Engineer: The target is a cystatin domain-containing protein from Lentisphaerota, with this sequence: MKSSITTFLVATLVLVFWSSSLHAQVAGGYTKAETDDLEIANSANFAMKAQEAILRKDNKDAKVSLVKILEASKQVVAGMNYKMKLKVNVDDKEKIAEVVVWKKLSGEYELTSWNYKKEEKK

The starting minibinder is: QNHHEQERRELERTLRTLLRELAILIRYFIREVREGGGMTPKARSFLSMIEAYIEAIAEVIRELAAL

In silico complex, binder last:
């Protein structure tokens, strides 16, 4: 257990030293995130709970659940912004929503936007 | 003429900010591992943010080296 933490800290320092050649991404902009990424899943689940709480101010029986994460991106800004395109159920109706969740440096989440989208024909 | 001077200053400012925020994330991560007795889900969440910051820092360093 302690050796695992030490190994992680050493690996982190090595990655900082080597990072210019391996995994560099543009700072300040949105970059693609994998839809199976842990933070994307956590942020999507937080968004469901946060939106449900908002809707329950007007309808105590409101339900919001995640059907599928369609697209995801992330941005490094005083923590992380996670921008996601989600298929959701809102009161038994499937909808497409584009949402942004801010994970602060403290580890707290905040739902900063929730917008319904129409399916695009391209 | 040093027409990259403004770009270099902006990148250095960004790097300083990213490093400061990374240090904060590392402190939260270590605290969570210590208090949680291992790699809890919350600790993994801090780790994921740390990884994203390392990638962003690497890009800034590469851009600075190219000036």
């Amino acid at each position: 257990m302690k050796s695992s933490i030490t190994t992680f800290l050493v690996a982190t320092l090595v990655l900082v030293f080597w990072s210019s050649s391996l995994h560099a991404q543009v700072a300040g902009g949105y970059t693609k995130a994998e839809t199976d990424d842990l933070e994307i899943a956590n942020s999507a689940n937080f968004a469901m709970k946060a939106q449900e709480a908002i809707l329950r101010k007007d309808n105590k029986d409101a339900k919001v659940s995640l059907v599928k994460i369609l697209e995801a991106s992330k941005q490094v800004v005083a923590g992380m912004n996670y921008k996601m395109k989600l298929k959701v159920n809102v009161d038994d109706k499937e909808k497409i929503a584009e949402v942004v969740v801010w994970k602060k440096l403290s580890g707290e989440y905040e739902l900063t936007s929730w917008n319904y989208k129409k399916e695009e024909k391209k | 003429q040093n027409h990259h001077e403004q770009e270099r200053r902006e990148l250095e400012r960004t790097l300083r900010t990213l490093l400061r925020e990374l240090a904060i994330l590392i402190r939260y991560f270590i605290r969570e591992v210590r208090e949680g007795g291992g790699m809890t889900p919350k600790a993994r969440s801090f780790l994921s943010m740390i990884e994203a910051y390392i990638e962003a820092i690497a890009e800034v360093i590469r851009e600075l080296a190219a000036l």

Analyst: All structures here are modeled, so every effect on binding is a prediction rather than a measurement.

Engineer: The first step makes p.Leu25Phe and p.Glu59Lys in the binder. What happens?

Analyst: Leu25 rests against target Leu105, and Glu59 against target Val26. The pair underperforms badly in silico, with no reliable binding pose. A bulkier ring or the charge reversal could be responsible, but their effects cannot be separated.

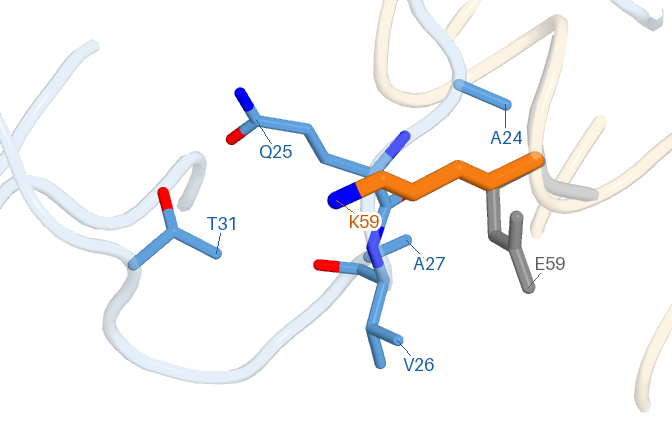
Binder substitution p.Glu59Lys is overlaid on the earlier pose near target Gln25, Val26 and Ala27, with the old side chain gray, the new one orange and target residues blue. The close-ups each come from a single predicted structure, whose polar contacts are dashed; only those that persist from model to model count as bonds in the text.

Engineer: What about p.Glu21Asp with p.Ala52Phe?

Analyst: Glu21 lies against target Leu105, and Ala52 against target Met80. The change is computed to be unfavorable, and the binder's placement becomes uncertain. Phenylalanine may crowd a space that held only a methyl group, though the shorter acid could also matter.

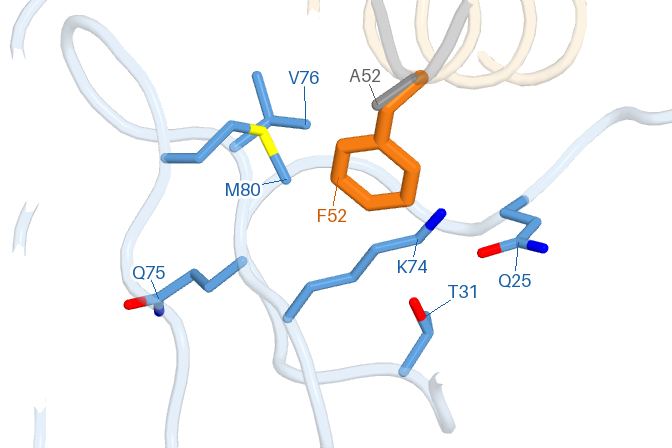
Binder p.Ala52Phe is overlaid on the earlier pose near target Lys74, Val76 and Met80.

Engineer: And p.Ser45Asp with p.Ile54Leu?

Analyst: Ser45 hydrogen-bonds to target Glu39 and Lys103, while Ile54 touches target Val16. This variant underperforms in silico and has no dependable pose. I suspect the aspartate, which would put negative charge beside target Glu39.

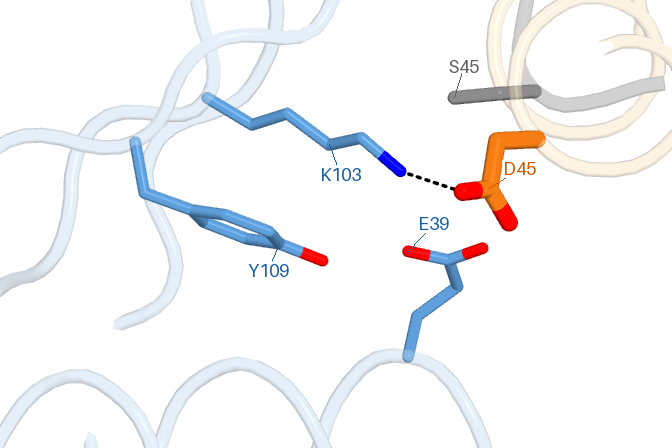
Binder p.Ser45Asp is shown with target Glu39, Lys103 and Tyr109.

Engineer: How do p.Leu25Lys, p.Leu47Trp and p.Ile54Arg fare together?

Analyst: The original residues meet target Leu105, Phe8 and Val16, respectively. The trio is computed to be strongly unfavorable, with no trustworthy pose. Two charges and a large ring replace aliphatic side chains, which may disrupt hydrophobic contacts or the binder's own packing.

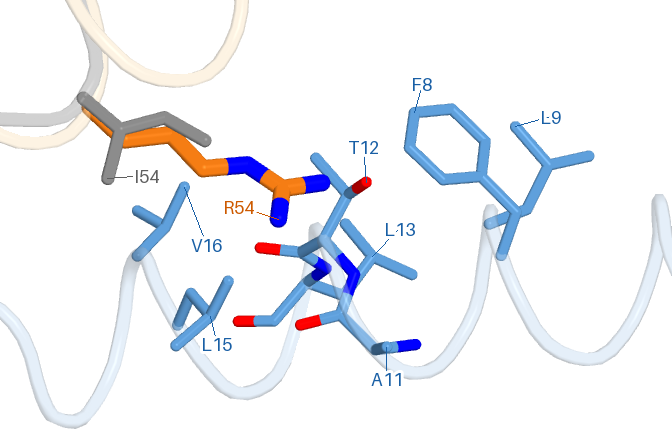
Binder p.Ile54Arg is overlaid on the earlier pose near target Thr12, Leu15 and Val16.

Engineer: Next come p.Arg44Lys, p.Glu55Pro and p.Glu59Arg.

Analyst: Arg44 has no consistent target contact, Glu55 touches target His23, and Glu59 touches target Val26. The result is about level in silico, so the starting design remains the running best. Lys44 and Pro55 make no lasting contact, and Arg59 grazes target Ala27. The binder shifts, and its Met49 and Tyr53 stop packing against target Gly79. The contacts do not explain why these losses and a proline in a helix cost so little.

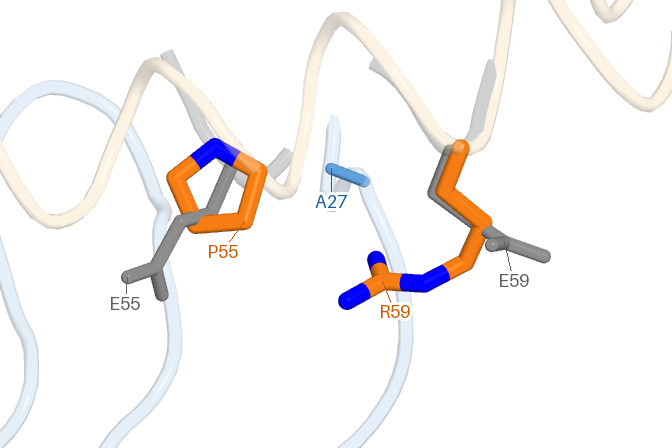
Binder p.Glu59Arg and p.Glu55Pro are shown with target Ala27, with the old binder overlaid on the new pose.

Engineer: What do p.Thr17Arg and p.Glu21Asn do?

Analyst: Thr17 makes no regular contact with the target, and Glu21 leans on target Leu105. The pair outperforms the start in silico and becomes the running best. Arg17 reaches target Gln25, while Asn21 stays against target Leu105. In the shifted pose, binder Tyr53 gains a hydrogen bond to the backbone of target Val77 but loses its packing on target Gly79, and binder Glu59 leaves target Val26. Arginine's reach or a neutral residue beside the leucine may help, but neither is tested alone.

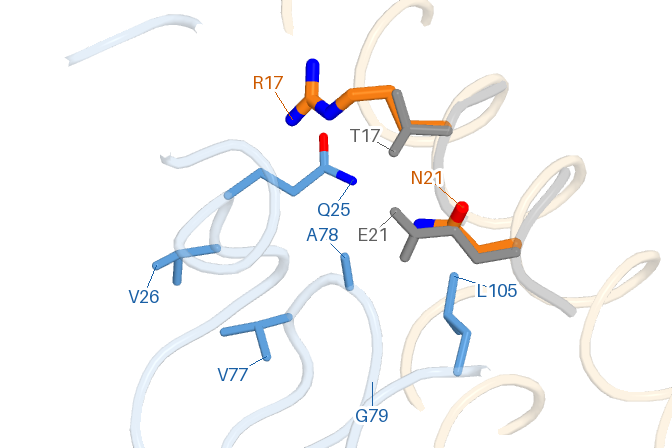
Binder p.Glu21Asn and p.Thr17Arg are shown with target Gln25, Val77 and Leu105.

Engineer: On that new background, what about p.Ser45Tyr with p.Tyr53Gln?

Analyst: Ser45 bonds to target Glu39 and Lys103. Tyr53 lies against target Val76 and hydrogen-bonds to the backbone of target Val77 and Gly79. Replacing both is computed to be highly unfavorable, leaving no credible pose. Tyrosine may be too large for the serine's niche, and glutamine lacks the ring that covers the valine.

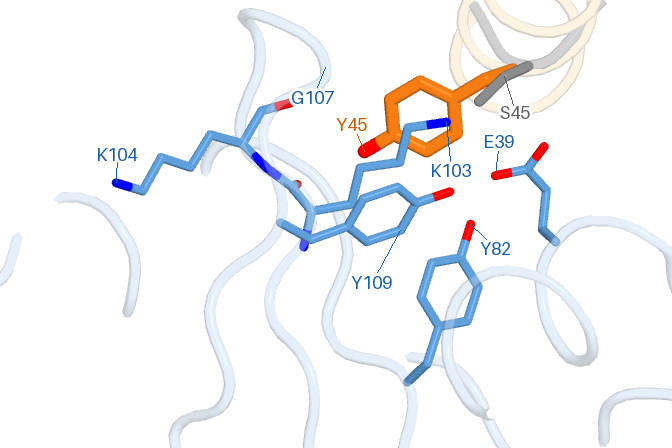
Binder p.Ser45Tyr is overlaid on the earlier pose near target Glu39, Lys103 and Tyr109.

Engineer: Then p.Leu19Ile with p.Tyr28Val?

Analyst: Leu19 has no stable target contact, whereas Tyr28 covers target Leu105 and Ser106. The variant underperforms the running best in silico. Ile19 also stays clear of the target, Val28 only brushes target Leu105, and a shift takes binder Ser48 off target Glu39. Valine is probably too short to cover that loop.

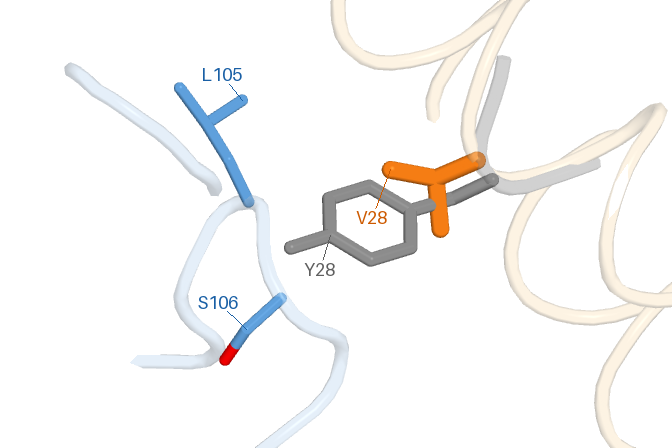
Binder p.Tyr28Val is shown with target Leu105 and Ser106.

Engineer: Suppose p.Leu19Ile comes with p.Ala52Glu instead.

Analyst: Leu19 has no regular partner on the target, and Ala52 touches target Met80. The pair is computed to be roughly neutral and is not kept. The pose shifts, and Ile19 remains out of contact. Glu52 packs against target Lys74 and Met80, forming a salt bridge with the lysine. The cost of removing water from those charges may offset the attraction.

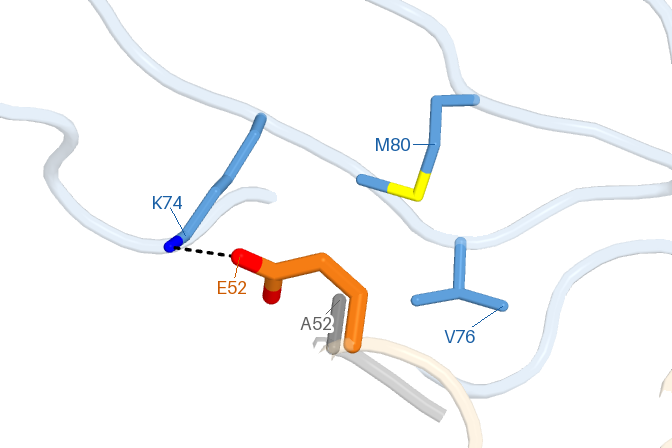
Binder p.Ala52Glu is shown with target Lys74, Val76 and Met80.

Engineer: What happens with p.Phe46Ala and p.Met49Ile?

Analyst: Phe46 sits against target Ser106 and Gly107, and Met49 spans target Gly79, Met80 and Lys103. In silico, the pair underperforms by a wide margin, and no pose is convincing. A branched isoleucine may not follow methionine's flexible path across those residues, though the lost ring could contribute.

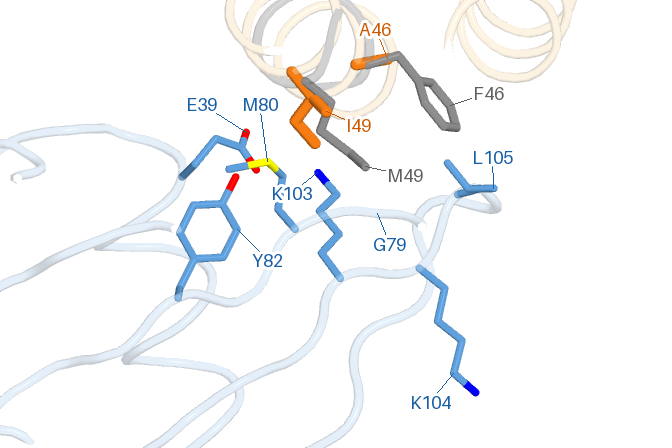
Binder p.Met49Ile and p.Phe46Ala are overlaid on the earlier pose near target Gly79, Met80 and Lys103.

Engineer: How about combining p.Leu25Met, p.Tyr28Val and p.Ala52Glu?

Analyst: Leu25 and Tyr28 both meet target Leu105, Tyr28 also meets target Ser106, and Ala52 meets target Met80. The combination is computed to be very unfavorable, with no well-defined pose. Valine at 28 appeared in an earlier loss, and altering a second contact with the same loop may compound the problem.

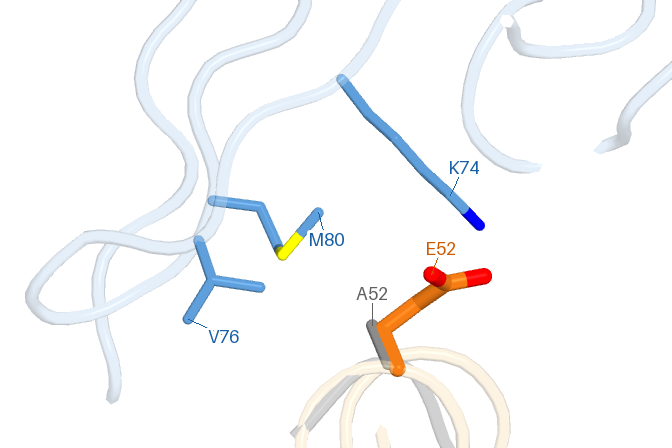
Binder p.Ala52Glu is overlaid on the earlier pose near target Lys74, Val76 and Met80.

Engineer: Now p.Thr14Asp, p.Leu19Ile and p.Ser48Glu?

Analyst: Thr14 touches target Ala27, Leu19 has no firm contact, and Ser48 lies against target Glu39. This set underperforms in silico. The binder moves, with neither Asp14 nor Ile19 holding a target contact. Glu48 still touches target Glu39, but brings its negative charge close to that residue and target Asp37. Repulsion is a likely contributor.

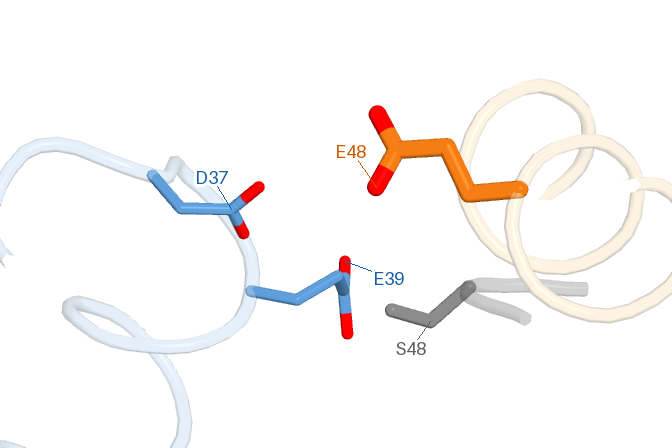
Binder p.Ser48Glu is shown with target Asp37 and Glu39.

Engineer: And p.Ser45Glu with p.Tyr53Arg?

Analyst: Ser45 has its bonds to target Glu39 and Lys103, and Tyr53 holds the target stretch from Val76 to Gly79. The pair underperforms severely in silico, and the pose is unresolved. Glutamate could repel target Glu39, while arginine may not reproduce the fit of a rigid ring tipped with a hydroxyl.

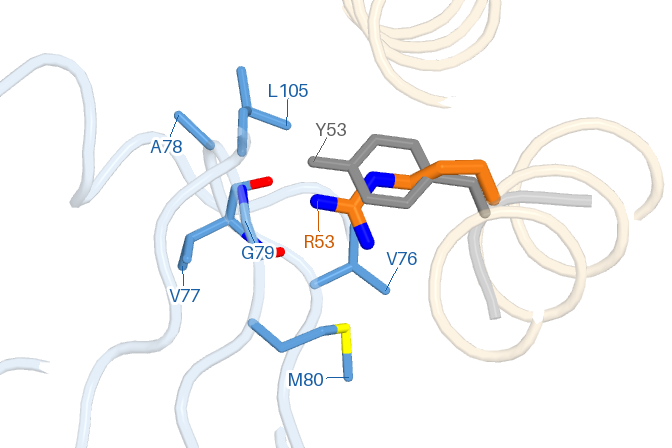
Binder p.Tyr53Arg is overlaid on the earlier pose near target Val76, Val77 and Gly79.

Engineer: What follows from p.Arg17Lys with p.Ser45Asp?

Analyst: Arg17 rests on target Gln25, and Ser45 links target Glu39 and Lys103. The computed effect is strongly unfavorable, with no reliable placement. Aspartate at 45 has now failed with different partners, which points toward it, although the lysine may add to the loss.

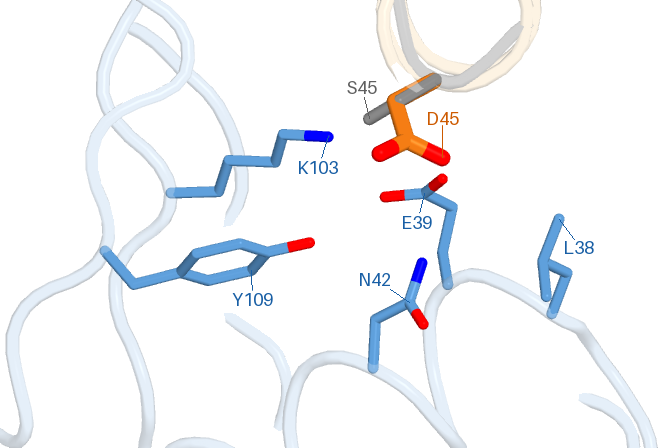
Binder p.Ser45Asp is overlaid on the earlier pose near target Glu39, Asn42 and Lys103.

Engineer: How does p.Leu18Met with p.Ser45Thr compare?

Analyst: Leu18 contacts target Ala27, and Ser45 bonds to target Glu39 and Lys103. This variant underperforms in silico. Met18 only skims target Ala27, Gly28 and Val76. Thr45 keeps the bond to target Lys103 but merely packs against target Glu39, which binder Ser48 leaves as the pose shifts. Even an added methyl group may misalign the hydroxyl, though the looser contact at 18 could matter too.

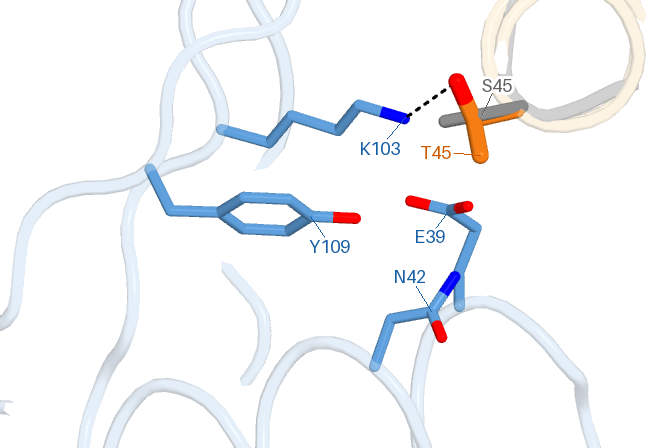
Binder p.Ser45Thr is shown with target Glu39 and Lys103, with the old binder overlaid on the new pose.

Engineer: What about p.Leu19Ile, p.Leu25Met and p.Phe46Asp?

Analyst: Leu19 has no steady partner, Leu25 touches target Leu105, and Phe46 lies on target Ser106 and Gly107. The trio is computed to be favorable, and all three substitutions enter the running best. Ile19 stays out of contact, Met25 keeps target Leu105, and Asp46 forms a salt bridge with target Lys103.

As the pose shifts, binder Lys42 hydrogen-bonds to the backbone of target Ser106. Binder Ser45 adds a bond to target Tyr109 and another, through its own backbone, to target Lys103, while binder Ala52 loosens from target Met80. This richer polar network plausibly explains the gain, but no single substitution can be credited.

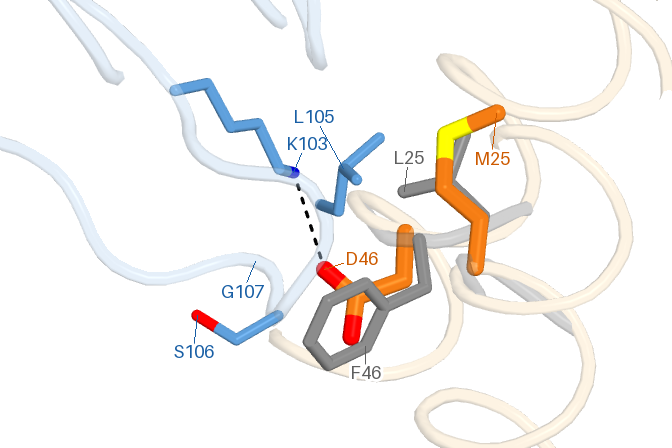
Binder p.Phe46Asp and p.Leu25Met are shown with target Lys103, Leu105 and Ser106, with the old binder overlaid on the new pose.

Engineer: From there, what do p.Ala52Glu and p.Ala56Ile do?

Analyst: Ala52 now only grazes target Met80, as Ala56 does target Val76. The pair outperforms the running best in silico and is kept. Glu52 packs against target Lys74 and Met80, with a salt bridge to the lysine, and Ile56 reaches target Gln25.

The pose adjusts so that binder Thr14 meets target Val26, and binder Lys42 moves its bond from the backbone of target Ser106 to that of Gly107. Binder Ser48 leaves target Glu39, and binder Met49 leaves target Leu105. Longer side chains probably fill gaps the alanines left. Glu52 brought no net gain earlier, so Ile56 or the changed background may be important.

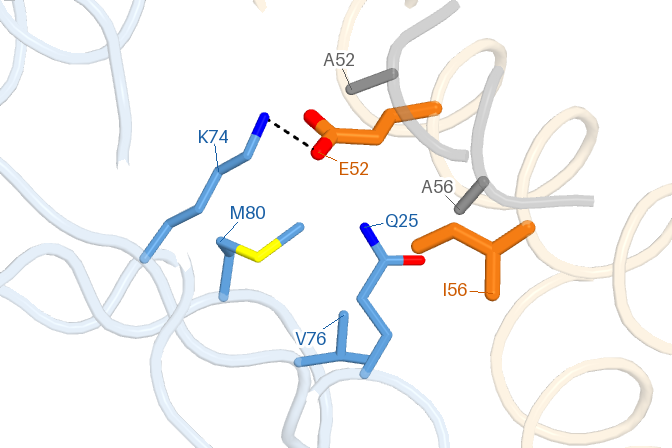
Binder p.Ala52Glu and p.Ala56Ile are shown with target Gln25, Lys74, Val76 and Met80.

Engineer: Which design is best overall?

Analyst: That one, carrying p.Thr17Arg, p.Leu19Ile, p.Glu21Asn, p.Leu25Met, p.Phe46Asp, p.Ala52Glu and p.Ala56Ile. It far outperforms the start in silico, and its interface is predicted with confidence. Its sequence is: QNHHEQERRELERTLRRLIRNLAIMIRYFIREVREGGGMTPKARSDLSMIEEYIEIIAEVIRELAAL

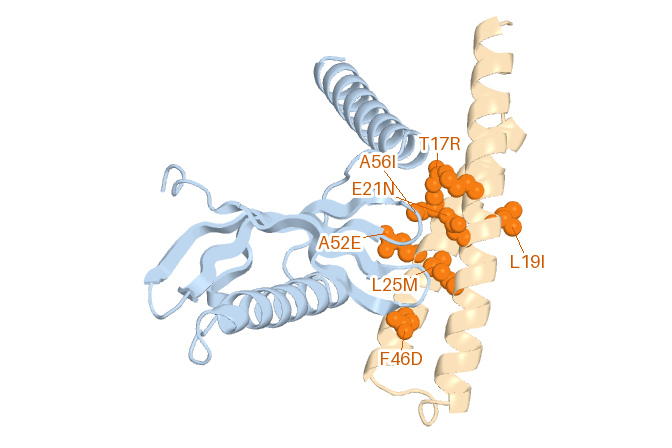
The whole final complex shows the target in pale blue, the binder in pale orange and side chains that differ from the start as orange spheres.

Engineer: So what does this target want from a binder?

Analyst: The predictions favor a small hydroxyl at binder position 45, where serine bonds to target Glu39, Asn42, Lys103 and Tyr109. They favor flexible Met49 against target Gly79 and Lys103, and aromatic Tyr53 on target Val76, bonding to the neighboring loop's backbone. Binder Asn21, Ile24 and Met25 surround target Leu105, with Tyr28 covering target Ser106. Acids suit binder positions 46 and 52, opposite target Lys103 and Lys74, and binder Ile56 adds packing on target Gln25.

Because substitutions came in groups, the individual lessons are inferences. The predictions argue against acids at binder 45 or 48 near target Glu39, anything larger than serine at 45, a short side chain at 28, a ring at 52, and replacing Met49 or Tyr53.